# Shaping a nanobody against the sorting nexin-30 PX domain

The target, the PX domain of zebrafish sorting nexin-30: RDLFVTVDDPKKHVSTMETYITYRVCTKTTRTEFDLPEYSVRRRYQDFDWLRIKLEDSQPTHLIPPLPEKFVMKGVVDRFSEEFVETRRKALDKFLKRVADHPVLSFNEHFNAFLSAKDLNK

The starting nanobody: QVQLVESGGGLVQAGGSLRLSCAASGRLFDIFALAWFRRAPGKEREFVAAIELLLGFIYYTDSVKGRFTISRDHAKNTVSLQMNSLRPEDTAVYYCAALKNFPFSESDVSSWGQGTRVTVSA

Folding the sequences together gives this model.
Amino acid sequence: RDLFVTVDDPKKHVSTMETYITYRVCTKTTRTEFDLPEYSVRRRYQDFDWLRIKLEDSQPTHLIPPLPEKFVMKGVVDRFSEEFVETRRKALDKFLKRVADHPVLSFNEHFNAFLSAKDLNK
Amino acid sequence: QVQLVESGGGLVQAGGSLRLSCAASGRLFDIFALAWFRRAPGKEREFVAAIELLLGFIYYTDSVKGRFTISRDHAKNTVSLQMNSLRPEDTAVYYCAALKNFPFSESDVSSWGQGTRVTVSA
């Protein structure tokens, strides 16, 4: 196995403009298209959604497998609660691992940028 | 951009079931969630159910929880609403909606379908 990814360490960011959560995305790899053997970047939920969209656009015949777990939430939810954030972290971790394990999607250029770039070029 | 086409509405007796379907079209799909809203006679359009496109998180308004089931067919890019144990107060025009952001309110909808009428008779 030549690519390992984890999503951990959620952190809340509060400003006058917005409140949001970032997650640490850590990568260990032996793949030659990466300059370094390890990366650590911070990503927010919208960055993961950006990745999903890019993968679907560039690889329309390779659908991202749905998560096997059903996540049924209340219609009104505190999206910053520890419970919600941890549930989301676990789901994002599984999503990213499913992309990393995919024989085609794991080589996608946007996935590479998502794992390694300091800031995503959107 | 995103086009939404609902189907499956009709007349049904209380206690009965209907399945609504929404076909979403557009390969450059920049949508956070697909949702169902409804407008009962003389009332505001209200949130019913939603499913997130990235993680598959599912949300229901309290009055339909346990009776309605939202699901997504990822391959066909459709979302369905299975409505069981229907009551006269479920009578409404049901709209498929595309949301670019969280939370799930009428003001956060970026695209609406034409609506499909559901009538539940006593």

Numbering is sequential along each chain, not an antibody scheme, and residues belong to the binder unless marked as the target's.

At the centre of the site, CDR2 residues L54, L55 and F57 cover a largely hydrophobic surface that includes target Y45, F48, F84, A91, L92 and F95. The I58 backbone pairs with target loop residues F71 and M73, while E52 hydrogen-bonds to target Y45 and forms a salt bridge with target R88. CDR1 lies beside the helix bearing target R52, and CDR3 beside target R79.

Every structure and outcome here comes from a prediction model, with nothing measured in an assay. Each variant is built from and compared with the best design so far, called the reference.

## CDR2 and its flanks

Problem 1. L55 rests on target Y45, A91 and L92, and Y59 on target M73 and V77. What follows from changing L to D at position 55 and Y to F at position 59?

Solution. Computed binding drops sharply, and the binder cannot be placed reliably. Burying a carboxylate among hydrophobic groups is a likely cost, though the two changes are not separated.

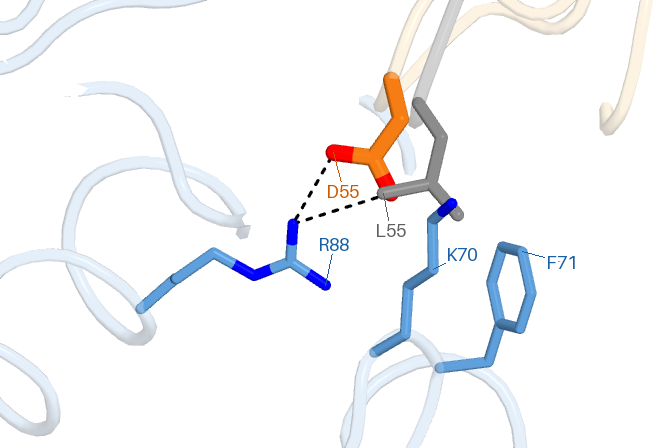
L to D at position 55, overlaid on the new pose, with the old side chain gray, the new one orange and target K70, F71 and R88 blue. Dashes in these pictures mark polar contacts in a single prediction; the text goes by what most predictions agree on, which may be fewer bonds.

Problem 2. F32 lies against target Y45, and L53 grazes target R52. What happens with F to L at position 32 and L to R at position 53?

Solution. On this reference the pair is predicted to be very damaging. No dependable pose emerges, so contacts cannot explain why.

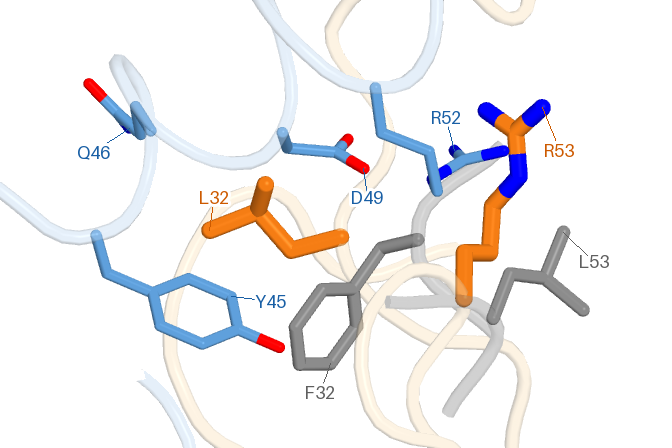
F to L at position 32 and L to R at position 53, with target Y45, Q46, D49 and R52.

Problem 3. D30 brushes target I53, L55 sits on target Y45, A91 and L92, and F102 meets target R79. How does a variant fare with D to G at position 30, L to F at position 55 and F to G at position 102?

Solution. The predicted effect is strongly negative, and the pose is uncertain. A ring may crowd the space that L55 fills, but either glycine could contribute.

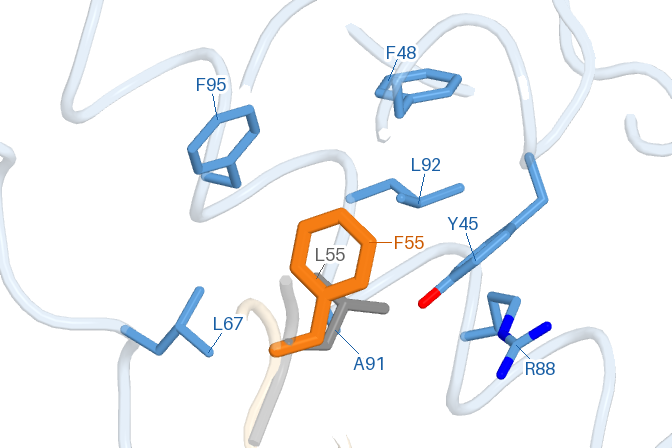
L to F at position 55, with target Y45, A91, L92 and F95.

Problem 4. L28 and N101 make no lasting target contact, while F102 leans on target R79. What comes of L to R at position 28, N to D at position 101 and F to P at position 102?

Solution. Computed binding goes up, and this variant becomes the reference. R28 forms salt bridges with target E56 and D57, despite lying near the positive target R52. D101 pairs with target R79 and R88, and P102 keeps contact with target R79 while adding a backbone hydrogen bond to it. Matching charges on both flanks probably helps, although no single change can take the credit.

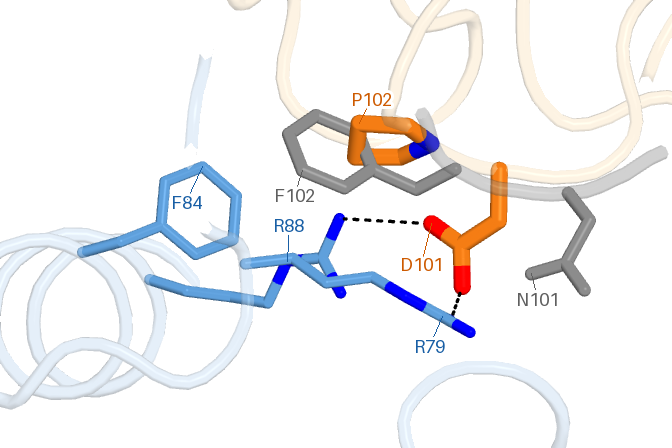
F to P at position 102 and N to D at position 101, overlaid on the new pose, with target R79, F84 and R88.

## Around target Y45

Problem 5. F32 now touches target Y45, Q46 and D49. L54 contacts target Y45, F48, D49, R52 and F95, and L55 target Y45, A91 and L92. What is the effect of F to S at position 32, L to I at position 54 and L to Y at position 55?

Solution. These changes are predicted to be severely damaging, leaving no trustworthy pose. Reshaping three neighbours of target Y45 at once plausibly spoils the fit.

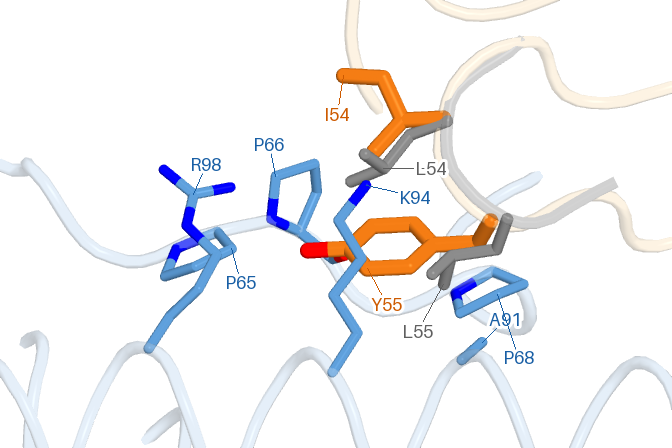
L to Y at position 55 and L to I at position 54, overlaid on the new pose, with target P66, A91 and K94.

Problem 6. F32 and L54 have those same contacts, and Y59 touches target M73, V77 and F84. What about F to M at position 32, L to I at position 54 and Y to K at position 59?

Solution. Computed binding falls steeply, with the placement unresolved. Isoleucine branches closer to the backbone than leucine, and lysine brings charge to a nonpolar patch; either could be costly.

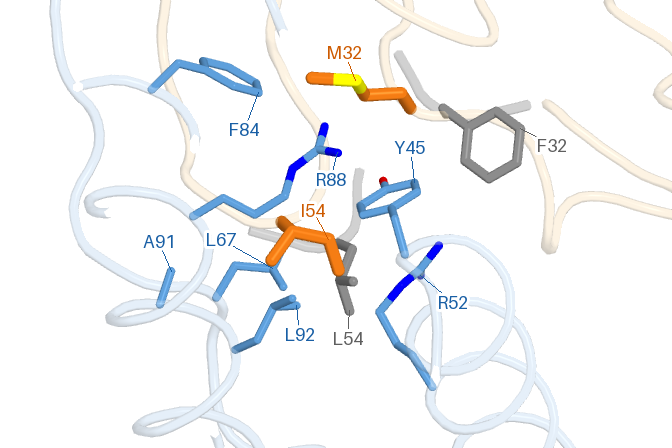
L to I at position 54 and F to M at position 32, with target Y45, R52 and R88.

Problem 7. R28 pairs with target E56 and D57, D101 pairs with target R79 and R88, and L55 adjoins target Y45, A91 and L92. What results from R to L at position 28, L to F at position 55 and D to N at position 101?

Solution. A large negative effect is predicted, without a reliable structure. Removing two paired charges may compound a poor fit for phenylalanine.

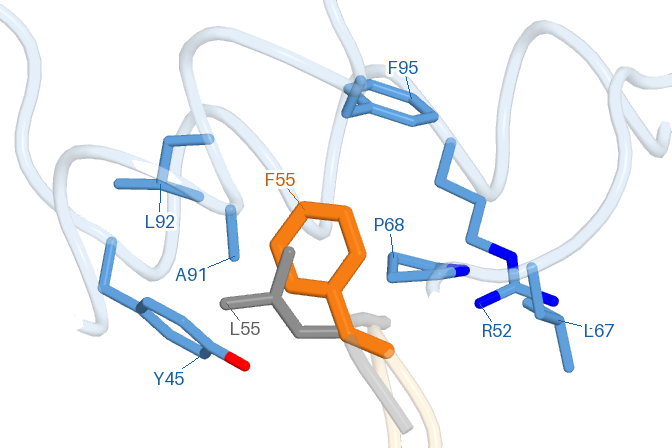
L to F at position 55, with target Y45, L67, L92 and F95.

## CDR3 and the target's arginines

Problem 8. D101 bridges target R79 and R88, while F104 only skims target G75. How do D to Q at position 101 and F to N at position 104 compare?

Solution. The pair is predicted to be tolerated, with computed binding about level, and the reference stays. Q101 has no steady partner, and P102 lets go of target R79. However, N104 hydrogen-bonds to the backbone of target Y20 and I21 and touches target F80. These gains may offset the lost salt bridges.

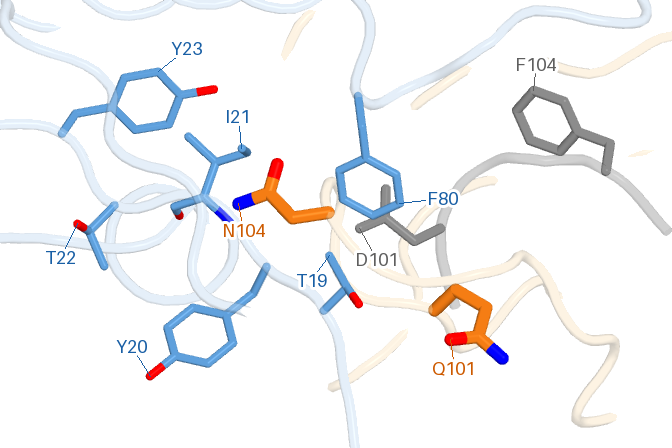
F to N at position 104 and D to Q at position 101, overlaid on the new pose, with target Y20, I21 and F80.

Problem 9. L53 hardly reaches target R52, and P102 holds target R79 by packing and a backbone hydrogen bond. What do L to D at position 53 and P to Q at position 102 do?

Solution. Computed binding goes down. Q102 preserves both contacts with target R79. D53 gains a salt bridge to target R52 but sits near the negative target D49, and R28 loses its salt bridges. The repulsion and those losses probably outweigh the new pairing.

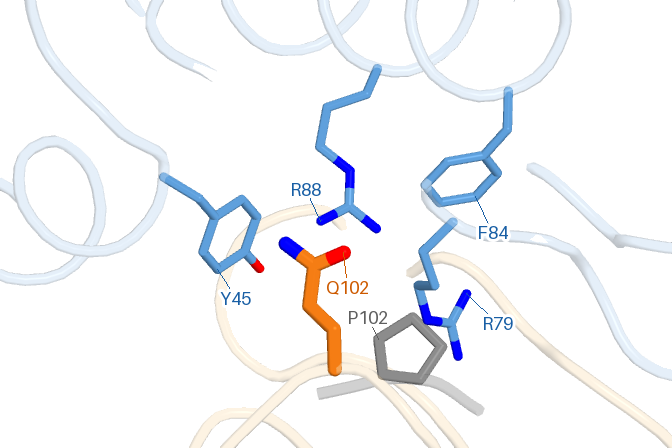
P to Q at position 102, with target R79, F84 and R88.

## The CDR2 hairpin

Problem 10. L54 and L55 flank target Y45, and F57 nestles among target F71, M73, F84, T87, R88 and A91. What follows from L to I at position 54, L to F at position 55 and F to Y at position 57?

Solution. The variant is predicted to be highly damaging, and its pose is unsettled. This cluster may have little room for added bulk or different branching.

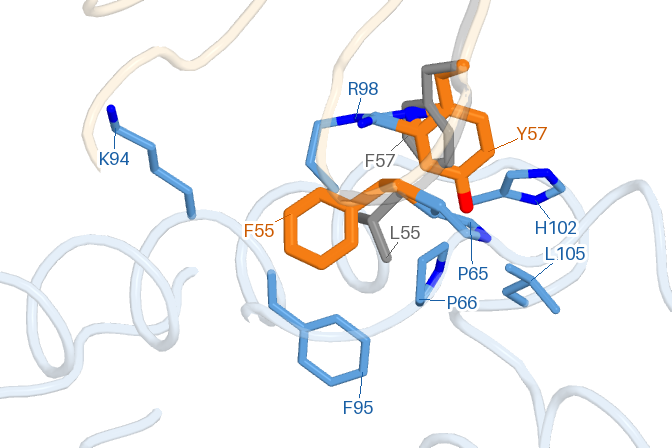
L to F at position 55 and F to Y at position 57, overlaid on the new pose, with target P66, F95 and R98.

Problem 11. F32 and L54 both touch target Y45 and D49, and P102 touches target R79. What happens with F to V at position 32, L to H at position 54 and P to Q at position 102?

Solution. Computed binding is far lower, and no credible pose appears. Polar histidine may suit the surface near target F48 and F95 poorly, though its role is not isolated.

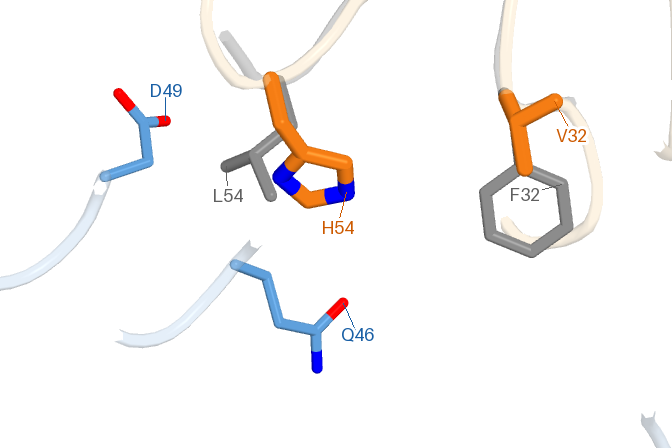
L to H at position 54 and F to V at position 32, overlaid on the new pose, with target Q46 and D49.

Problem 12. L54 reaches target F48 and F95, and F57 target F71 and F84, among others. With L55 left intact, how do L to I at position 54 and F to Y at position 57 fare?

Solution. The predicted effect is again strongly negative, with no secure placement. Moving a methyl group and adding a hydroxyl are together enough, which suggests a tight fit at one or both positions.

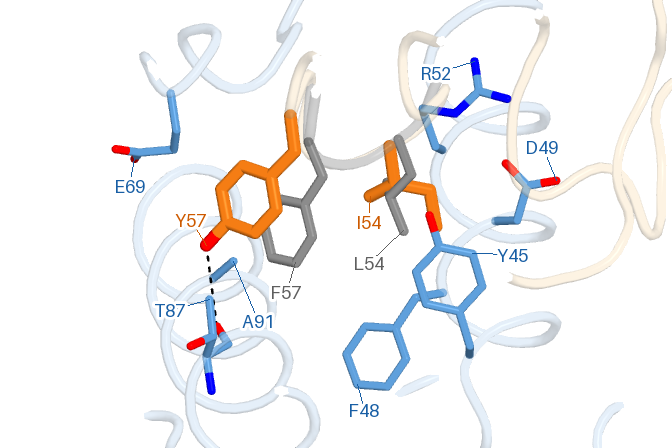
L to I at position 54 and F to Y at position 57, with target Y45, F48, T87 and A91.

## CDR1 and the helix around target I53

Problem 13. F29 touches target I53. I58 rests on target V72 and shares backbone hydrogen bonds with target F71 and M73. What comes of F to M at position 29 and I to W at position 58?

Solution. Computed binding goes down a long way. Both new residues keep the old contacts, and W58 adds target K70, so local contacts do not explain the drop. Elsewhere, E52 loses its hydrogen bond to target Y45, and F47 and Y60 lose packing against the target loop, hinting that the binder sits less snugly.

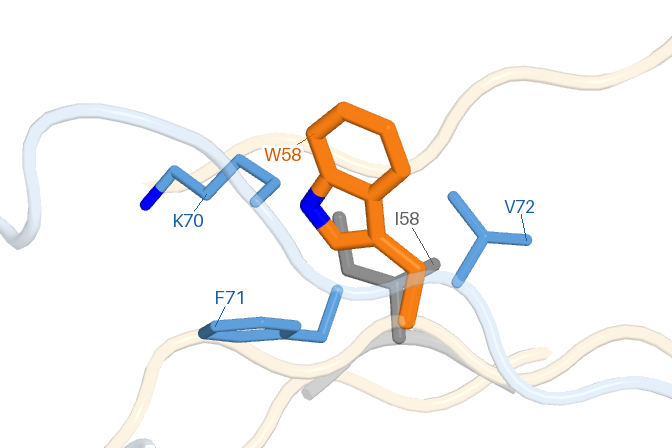
I to W at position 58, with target K70, F71 and V72.

Problem 14. R28 pairs with target E56 and D57, L53 grazes target R52, and D101 pairs with target R79 and R88. What is the effect of R to L at position 28, L to R at position 53 and D to N at position 101?

Solution. The combination is predicted to be very damaging, and the binder shifts. R53 forms a salt bridge with target D49, but L28 has no steady contact, and N101 only hydrogen-bonds to and rests on target R79. One new ion pair apparently cannot replace those lost on both flanks.

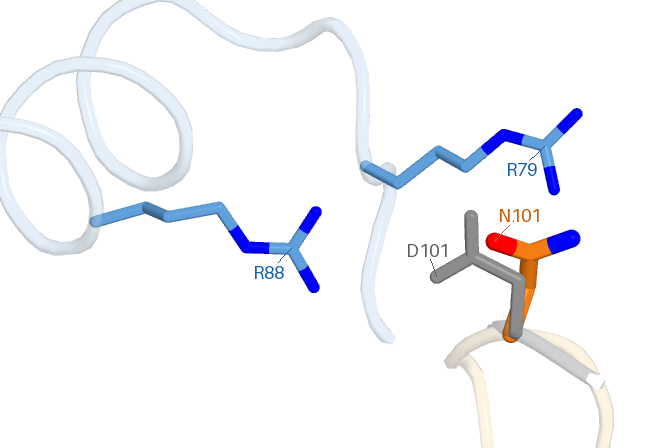
D to N at position 101, with target R79 and R88.

Problem 15. F29 lies on target I53, while D30 and L99 have no stable target partner. What results from F to Y at position 29, D to G at position 30 and L to V at position 99?

Solution. This variant is predicted to be advantageous and becomes the reference. Y29 spans target W50 and I53, and R28 also reaches target I53. Broader packing on the helix may explain the gain, though G30 and V99, still without steady contacts, could act through loop shape.

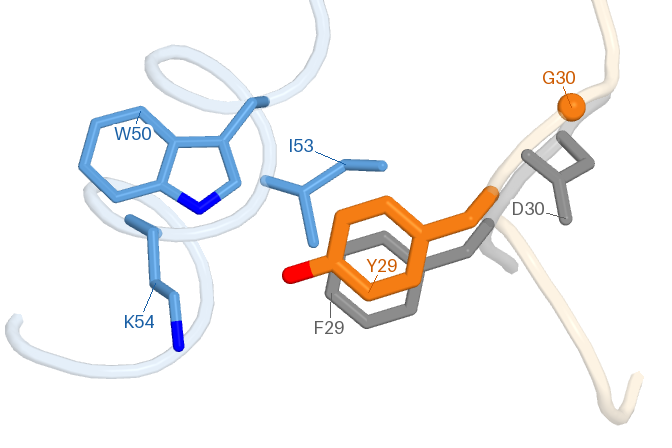
F to Y at position 29 and D to G at position 30, with target W50, I53 and K54.

Problem 16. F32 contacts target Y45, and L53 skims target R52. On this reference, what do F to L at position 32 and L to R at position 53 do?

Solution. The predicted effect is slightly positive, and both changes are kept. L32 touches target Y45, Q46 and D49, while R53 pairs with target D49 and rests on target I53. E52 and D101 regain salt bridges to target R88, and R28 and R72 no longer lie close to target R52. The same pair sharply lowers computed binding in the starting design, so its value seems to depend on the intervening CDR1 and CDR3 changes.

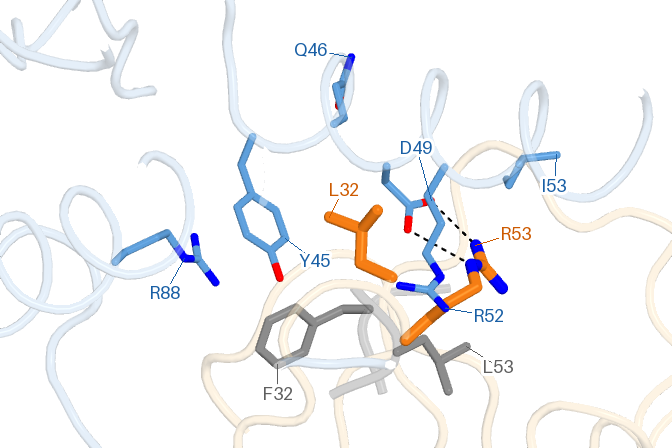
F to L at position 32 and L to R at position 53, with target Y45, Q46, D49 and I53.

## The whole interface

This last variant is the best overall, with computed binding far above the start: QVQLVESGGGLVQAGGSLRLSCAASGRRYGILALAWFRRAPGKEREFVAAIERLLGFIYYTDSVKGRFTISRDHAKNTVSLQMNSLRPEDTAVYYCAAVKDPPFSESDVSSWGQGTRVTVSA

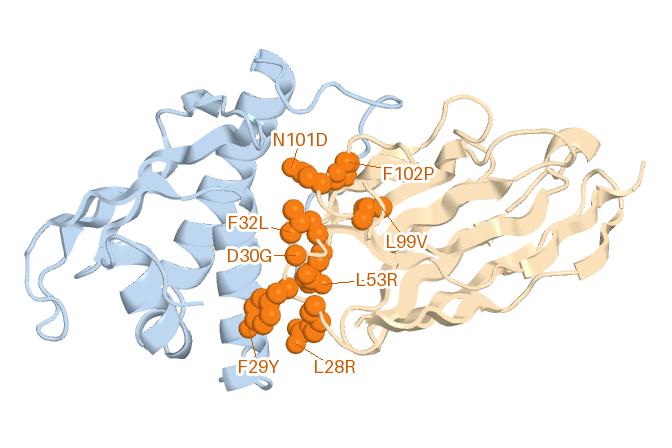
The final complex, with the target pale blue, the binder pale orange and side chains that differ from the start as orange spheres.

The predictions favor a hydrophobic CDR2 centre of L54, L55 and F57, supported by E52 against target Y45 and R88, the I58 backbone along the target loop, and aromatic Y59. Around it they favor complementary charges: arginine at position 28 for target E56 and D57, and aspartate at position 101, beside P102, for target R79 and R88. Tyrosine at position 29, introduced with G30 and V99, appears to suit target W50 and I53. With these in place, L32 and R53 together add a little.

They disfavor removing the flanking charges without replacement contacts, and probably an acid near target D49. Methionine at position 29 combined with tryptophan at position 58 also fares poorly. Above all, they argue against added bulk, polarity or altered branching at positions 54, 55 and 57: every variant that changes this centre loses much of its computed binding, although each carries more than one change.